Mutating a nanobody against a Corynebacterium metallo-endopeptidase

The target was an ImmA/IrrE family metallo-endopeptidase from Corynebacterium, possibly one domain of a larger protein. Its binding site was a largely hydrophobic stretch of helices with neighboring strands and loops. The binder was a 125-residue nanobody, numbered here sequentially rather than by an antibody scheme.

Target sequence: MNLTHHDGGRKGYWHPASRTISTRRGLTIAEYKSTLTHEIAHAFHGDHYCHGHYKQRQERRADKWAANLLLSPRDVEEALIFNPYPAVAAYDLEVTQHLLETWLRTNHEKITTQPH

Starting nanobody: QVQLVESGGGSVQAGGSLRLSCAASGTGFSIFIAGWFRQAPGKEREGVAALNVNTGNTYYADSVKGRFTVSLDNAKNTVYLQMNSLKPEDTALYYCAALVSSSGSGSYRDWKPYWGQGTQVTVSA

All structures and binding effects here were computed, not measured, so read each as a prediction.

In the starting model, the nanobody's CDR2 loop lay against the target's Trp65 and Leu69, its framework met target Phe44 and His48, and CDR3 reached target Leu3, Ile29, Tyr32, Lys33 and Leu36. At each step, a script mutated the working design, meaning the best one so far.

1. The first mutation put lysine in place of Leu99, a CDR3 residue that packed against the target's Leu36. Checked in silico, it looked like a major downgrade. The nanobody adopted a different pose, with Lys99 hydrogen bonding to the backbone of target Leu80. A charge was probably unwelcome on the original hydrophobic patch, and leucine stayed.

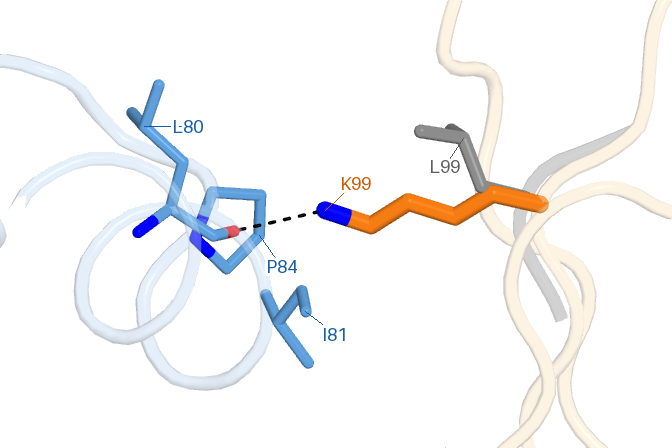
Lysine in place of Leu99 near target Leu80, Ile81 and Pro84, with the old binder laid onto the new pose (old side chain gray, new one orange, target residues blue). Here and below, any dashes link polar atoms that lie close in one sampled model; the text counts only contacts that most of the models share.

2. Next came tryptophan in place of Tyr108, which rested on the target's Ile29 from CDR3. In this model, the nanobody appeared no better or worse at binding. The larger ring only grazed Ile29, so its extra surface apparently went unused. The working design was unchanged.

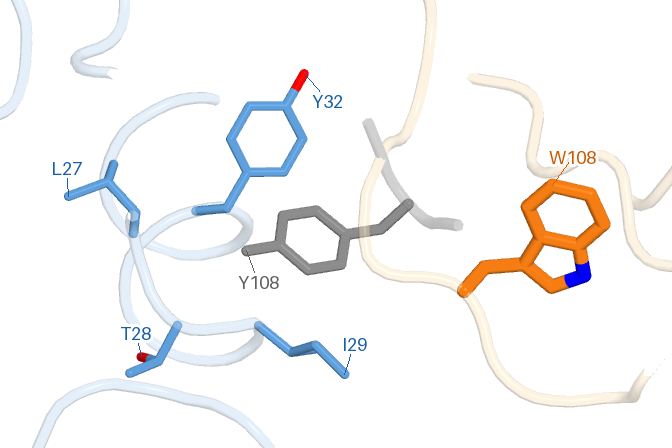
Tryptophan in place of Tyr108, with target Leu27, Thr28, Ile29 and Tyr32.

3. This step paired tryptophan in place of Tyr108 with asparagine in place of Thr55, a CDR2 residue hydrogen bonded to the backbone of target Leu69. The computed outcome was positive for binding, and both mutations entered the working design. Asn55 bonded to the backbones of target Leu69 and Leu70, while Trp108 packed on target Ile29 and Lys33. The nanobody's Arg45 also came near the like-charged target Arg19. Since tryptophan alone had changed little, asparagine's extra bond was the likelier source of the gain.

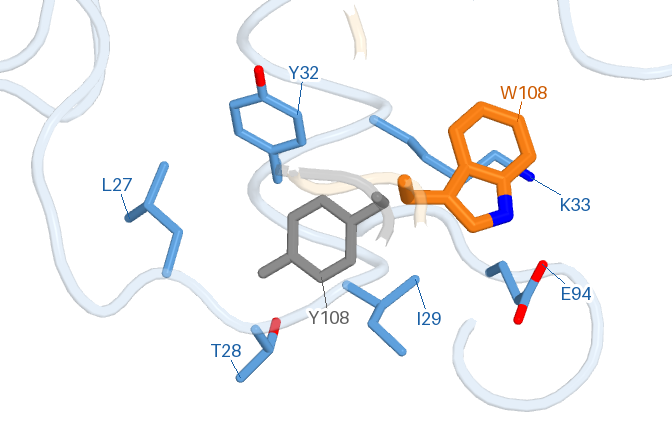
Tryptophan in place of Tyr108, with target Ile29, Tyr32 and Lys33 among its neighbors.

4. Arginine went in place of Asn54, a CDR2 residue with no consistent target contact. The variant was predicted to bind about as strongly as the working design. Arginine found no lasting partner either, which probably explained the indifference, and it was not kept.

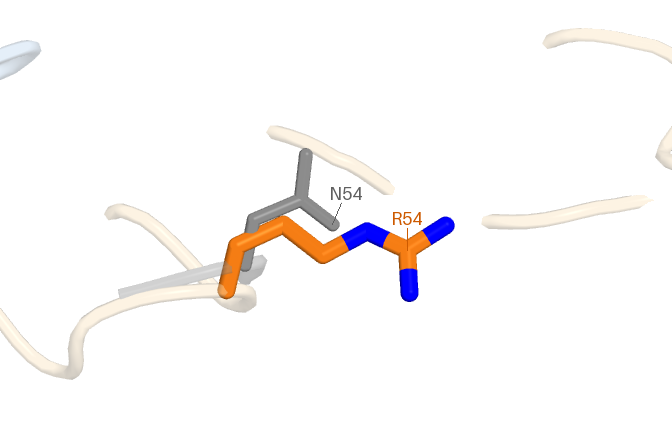
Arginine in place of Asn54, with no target residue close enough to draw.

5. CDR3 received lysine in place of Trp108 and valine in place of Arg109. The tryptophan had packed on target Ile29 and Lys33, while the arginine only brushed target Leu27 and Tyr32. In silico, the pair looked like a wash and was set aside. Lys108 made no stable contact, but Val109 settled against target Ile29 and Tyr32, perhaps making up for the lost ring.

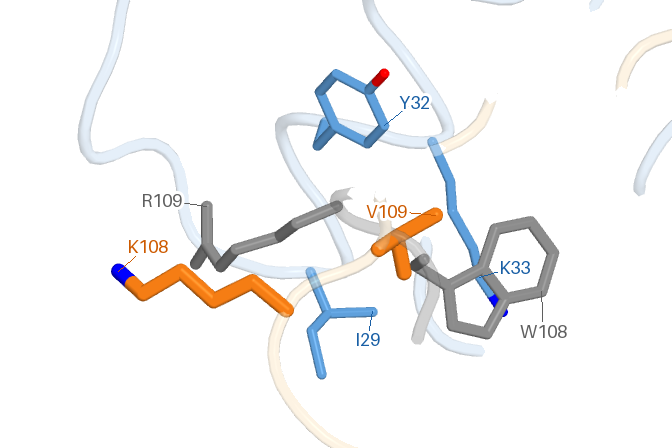
Lysine in place of Trp108 and valine in place of Arg109 near target Ile29, Tyr32 and Lys33, with the old binder laid onto the new pose.

6. Phenylalanine was tried in place of Trp108, again replacing the ring that touched target Ile29 and Lys33. Modeled binding came out no better or worse, so tryptophan remained. Phe108 packed on target Ile29 and Tyr32, and the nanobody's Arg45 moved away from target Arg19. This part of the site seemed to have little preference among aromatic rings.

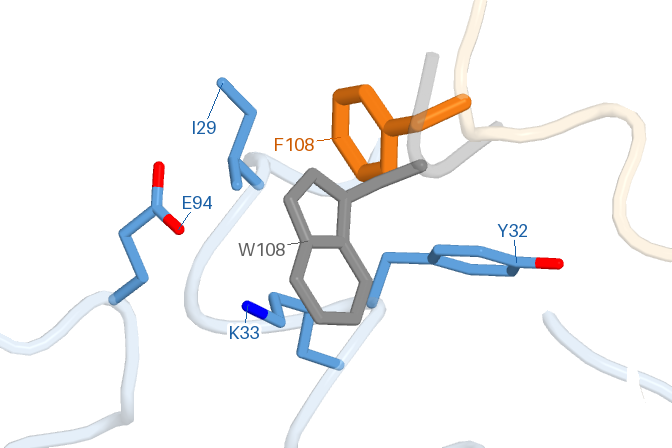
Phenylalanine in place of Trp108, with target Ile29, Tyr32, Lys33 and Glu94.

7. Leucine in place of Asn55 removed the amide that bonded to the backbones of target Leu69 and Leu70. Against the working design, the computed result was negative for binding. Leu55 packed on Leu70 but made neither bond, and the nanobody's Trp108 lost contact with target Ile29. Although the target residues were leucines, their polar backbone seemed to be what counted here. Asparagine stayed.

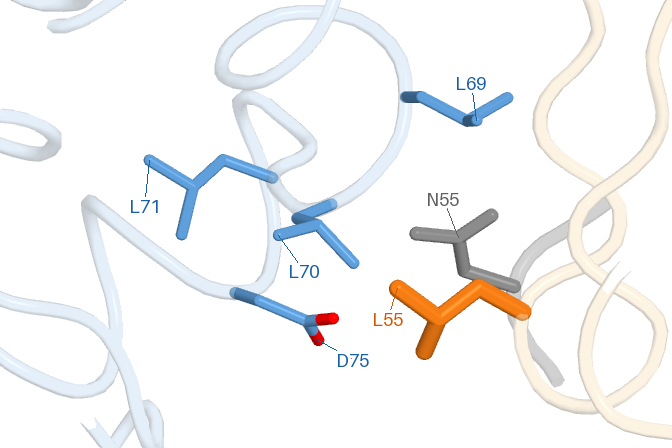
Leucine in place of Asn55, with target Leu69, Leu70, Leu71 and Asp75.

8. Arginine went in place of Asn52, a CDR2 residue that packed on target Leu69 and hydrogen bonded to its backbone. The variant was predicted to bind far less strongly and was dropped. Arg52 packed on target Leu69 and Leu70 and bonded to the Leu70 backbone, while the nanobody's Asn55 lost its own bond there. Arg52 also sat near the positive target Lys33. Displacing Asn55's bond may have been the costly part, though the contacts could not settle that.

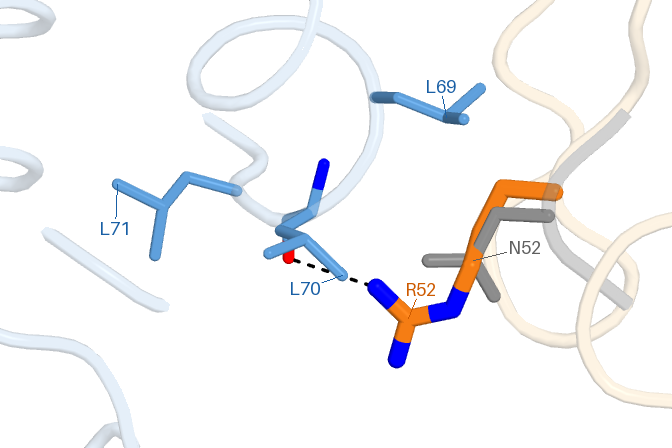
Arginine in place of Asn52, with target Leu69, Leu70 and Leu71.

9. This step combined methionine in place of Ile33, in CDR1, with tyrosine in place of Asn57, in CDR2. Both old residues packed on target Leu69, and Asn57 also bonded to the backbones of target Asn68, Leu69 and Leu71. Checked in silico, the pair looked like a severe downgrade and was discarded. Met33 touched target Thr37 and Leu69. Tyr57 lay on target Ser72 and Pro73 without the backbone bonds, and the nanobody's Asn55 lost its bond to target Leu70. The broken network was a plausible cause, but neither mutation was tested alone.

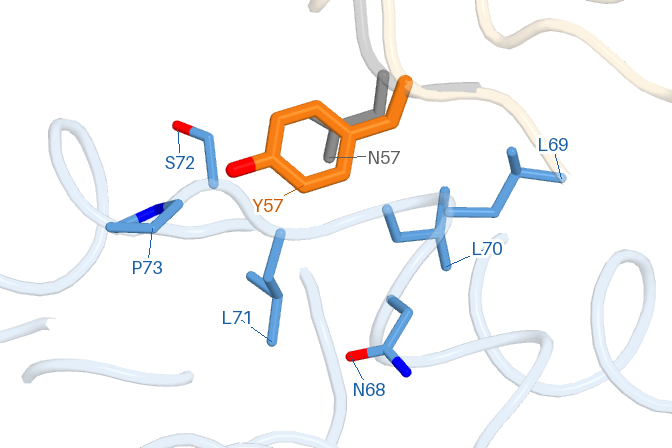
Tyrosine in place of Asn57, with the target stretch from Asn68 to Pro73.

10. CDR2 took lysine in place of Ala50 and threonine in place of Asn52. The alanine had nestled against target Phe44 and Trp65, and the asparagine had held target Leu69. In this model, the nanobody appeared much worse at binding, and neither change was kept. No reliable pose emerged, so there were no new contacts to read. A long, charged side chain may have fitted poorly beside those rings, but threonine could also have contributed.

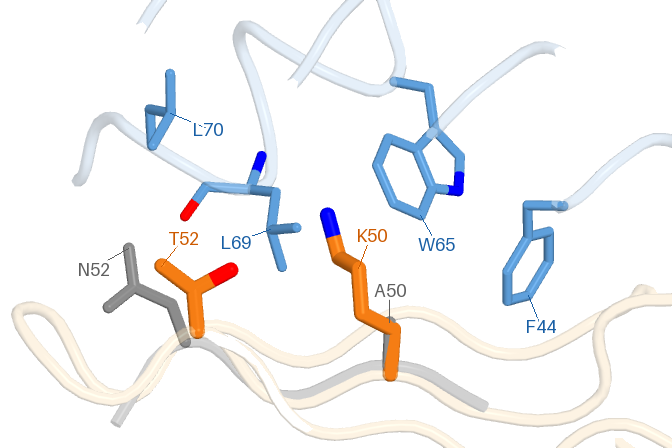
Lysine in place of Ala50 and threonine in place of Asn52, laid onto the earlier design's pose near target Phe44, Trp65, Leu69 and Leu70.

11. Phenylalanine went in place of Pro113, a CDR3 residue that touched the target's Leu3. The computed outcome favored binding, and the mutation joined the working design. Phe113 packed on target Met1, Leu3 and Ile40, while the nanobody's Leu99 gave up its contact with Ile40 and its Arg45 left target Arg19. The larger ring probably filled a hydrophobic space that proline had only partly covered.

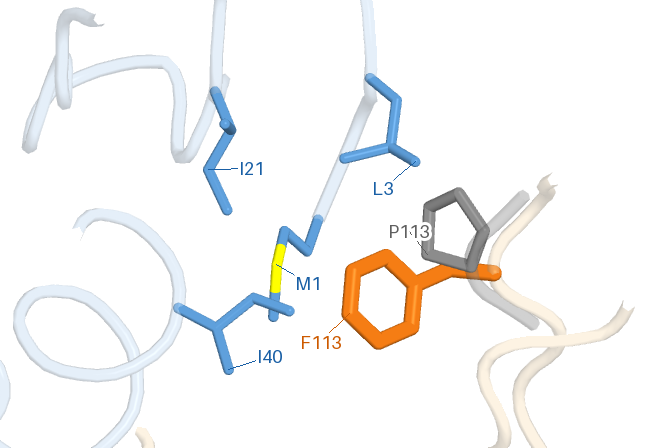
Phenylalanine in place of Pro113, with target Met1, Leu3, Ile21 and Ile40.

12. Methionine in place of Leu99 came with leucine in place of Trp111. Both CDR3 residues had packed on target Leu36, and the tryptophan also covered target Tyr32 and Lys33. Predicted binding was about as strong as before, so the working design stood. Met99 reached target Leu36 and Ile40, while Leu111 kept only Tyr32. Elsewhere, the nanobody's Trp108 gained target Leu70 and its Phe32 lost target Lys33. The gains and losses in packing may have canceled out.

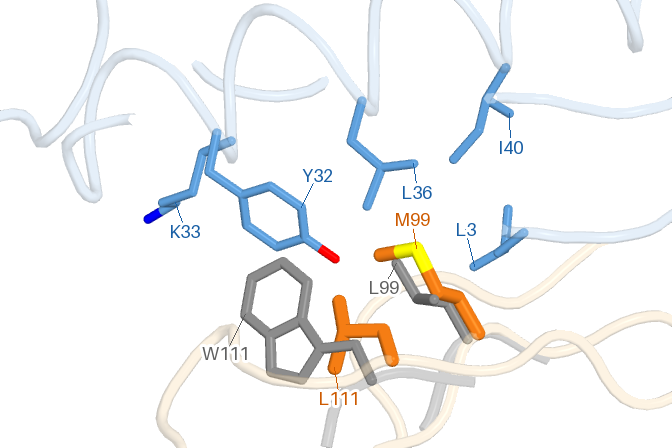
Leucine in place of Trp111 and methionine in place of Leu99, with target Leu3, Tyr32, Lys33, Leu36 and Ile40.

13. Threonine in place of Asn55 restored the starting residue where asparagine bonded to the backbones of target Leu69 and Leu70. In silico, this looked like a downgrade, and asparagine was retained. Thr55 kept only the Leu69 bond. This reversal isolated position 55 and supported the idea that reaching Leu70 had helped in step 3.

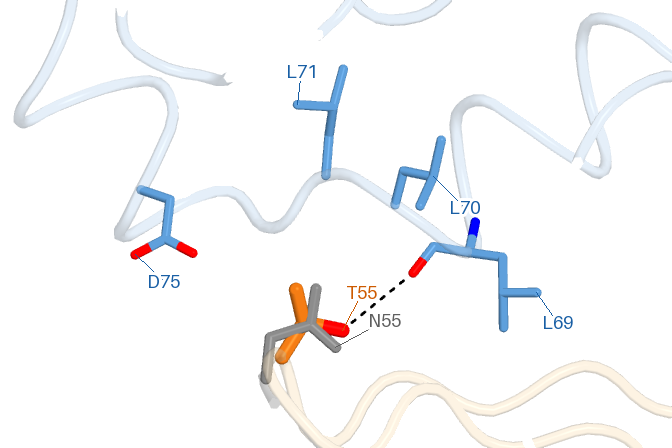
Threonine in place of Asn55, with target Leu69, Leu70, Leu71 and Asp75.

14. Leucine in place of Ile33 and aspartate in place of Asn52 changed two residues that packed on target Leu69, the asparagine also bonding to its backbone. The model left the nanobody far worse at binding, so both were dropped. Each new residue still touched Leu69, but the hydrogen bond was gone, plausibly because aspartate's side chain cannot donate one. The nanobody's Phe32 and Leu99 also lost target Lys33 and Leu36, respectively, and its Arg45 approached target Arg19 again. Neither mutation could be blamed alone.

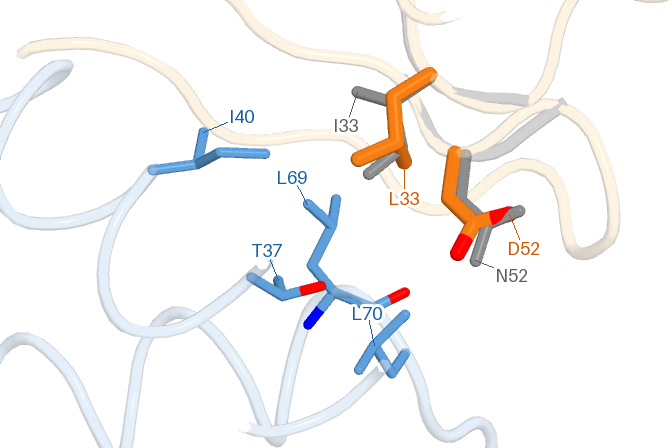
Aspartate in place of Asn52 and leucine in place of Ile33, with target Thr37, Ile40, Leu69 and Leu70.

15. Phenylalanine was tried again in place of Trp108, which by now packed on target Tyr32 and made a backbone hydrogen bond with it. The computed outcome was flat for binding, and tryptophan stayed. Phe108 leaned on target Ile29 instead. Such easy trading of partners suggested that this position contributed little.

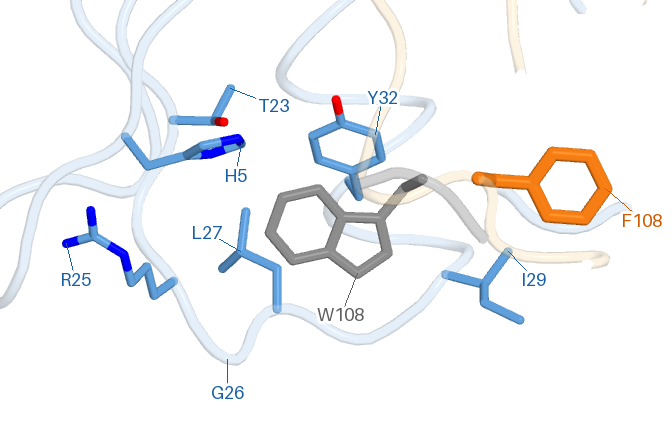
Phenylalanine in place of Trp108, with target Leu27, Ile29 and Tyr32 among the surrounding residues.

16. Arginine went in place of Tyr59, a CDR2 residue lying against target Phe44 and Trp65. The variant was predicted to bind more strongly and became the working design. Arg59 packed on target Trp65, Asn68 and Leu69, with no salt bridge in evidence. Its long side chain probably followed the helix better, and its positive tip may have suited the tryptophan ring.

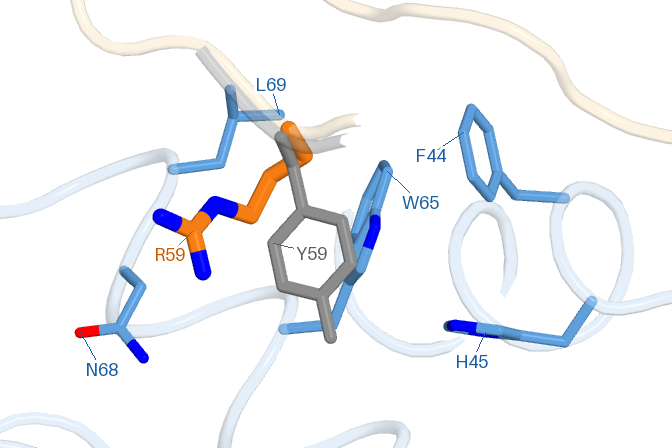
Arginine in place of Tyr59, with target Phe44, His45, Trp65, Asn68 and Leu69.

17. Arginine was tried again in place of Asn52, which still packed on target Leu69 and bonded to its backbone. Checked in silico, it looked like a wash and was not adopted. Arg52 kept the packing, lost the bond and sat near target Lys33, while the nanobody's Ala50 regained target Phe44. Unlike in step 8, Asn55 kept its bond to target Leu70. That might explain the milder result, which the nearby like charge could not, since it appeared both times.

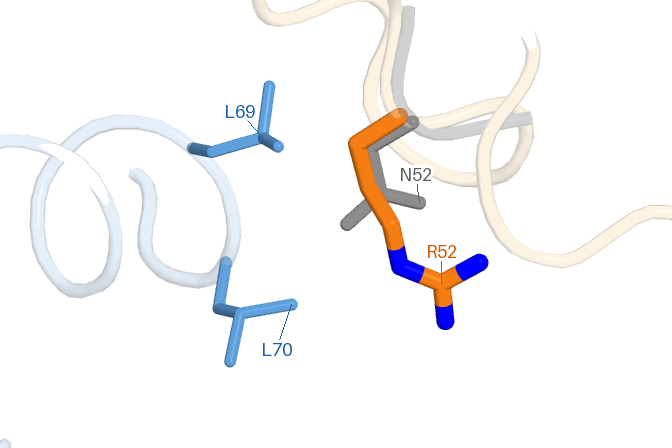
Arginine in place of Asn52, with target Leu69 and Leu70.

The best design overall came from step 16. It carried asparagine in place of Thr55, arginine in place of Tyr59, tryptophan in place of Tyr108 and phenylalanine in place of Pro113. Its interface was modeled with confidence, and it was predicted to bind far better than the starting nanobody.

Final nanobody: QVQLVESGGGSVQAGGSLRLSCAASGTGFSIFIAGWFRQAPGKEREGVAALNVNNGNTRYADSVKGRFTVSLDNAKNTVYLQMNSLKPEDTALYYCAALVSSSGSGSWRDWKFYWGQGTQVTVSA

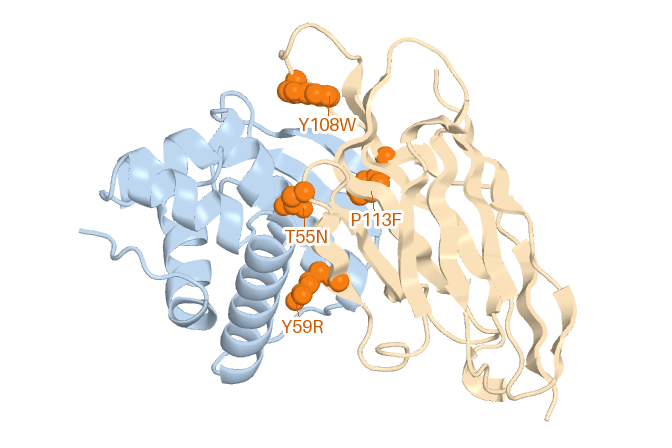
The final complex, with the target pale blue, the binder pale orange and the side chains that differ from the start as orange spheres.

For this target, the predictions favored polar side chains facing the backbone from Asn68 to Leu71. Binder asparagines at 52, 55 and 57 supplied the hydrogen bonds, with the clearest evidence at 55. Beside them, arginine at 59 suited the target's Trp65 helix, and Ile33 and Phe32 covered target Leu69 and Leu70.

Elsewhere, the models favored hydrophobic packing: phenylalanine at 113 against target Met1, Leu3 and Ile40, and nonpolar residues at 99 and 111 around target Leu36 and Tyr32. The framework contacts of Phe37 and Gly47 with target Phe44, Glu44 with target His48, and Trp115 with target Met1 persisted but were never tested. Positions 54 and 108 looked forgiving.

The predictions argued against lysine at 99 and against leucine or threonine at 55. Lysine at 50, tyrosine at 57 and aspartate at 52 were suspect, though each was tried only with another mutation. Arginine at 52 depended on its surroundings and never improved predicted binding.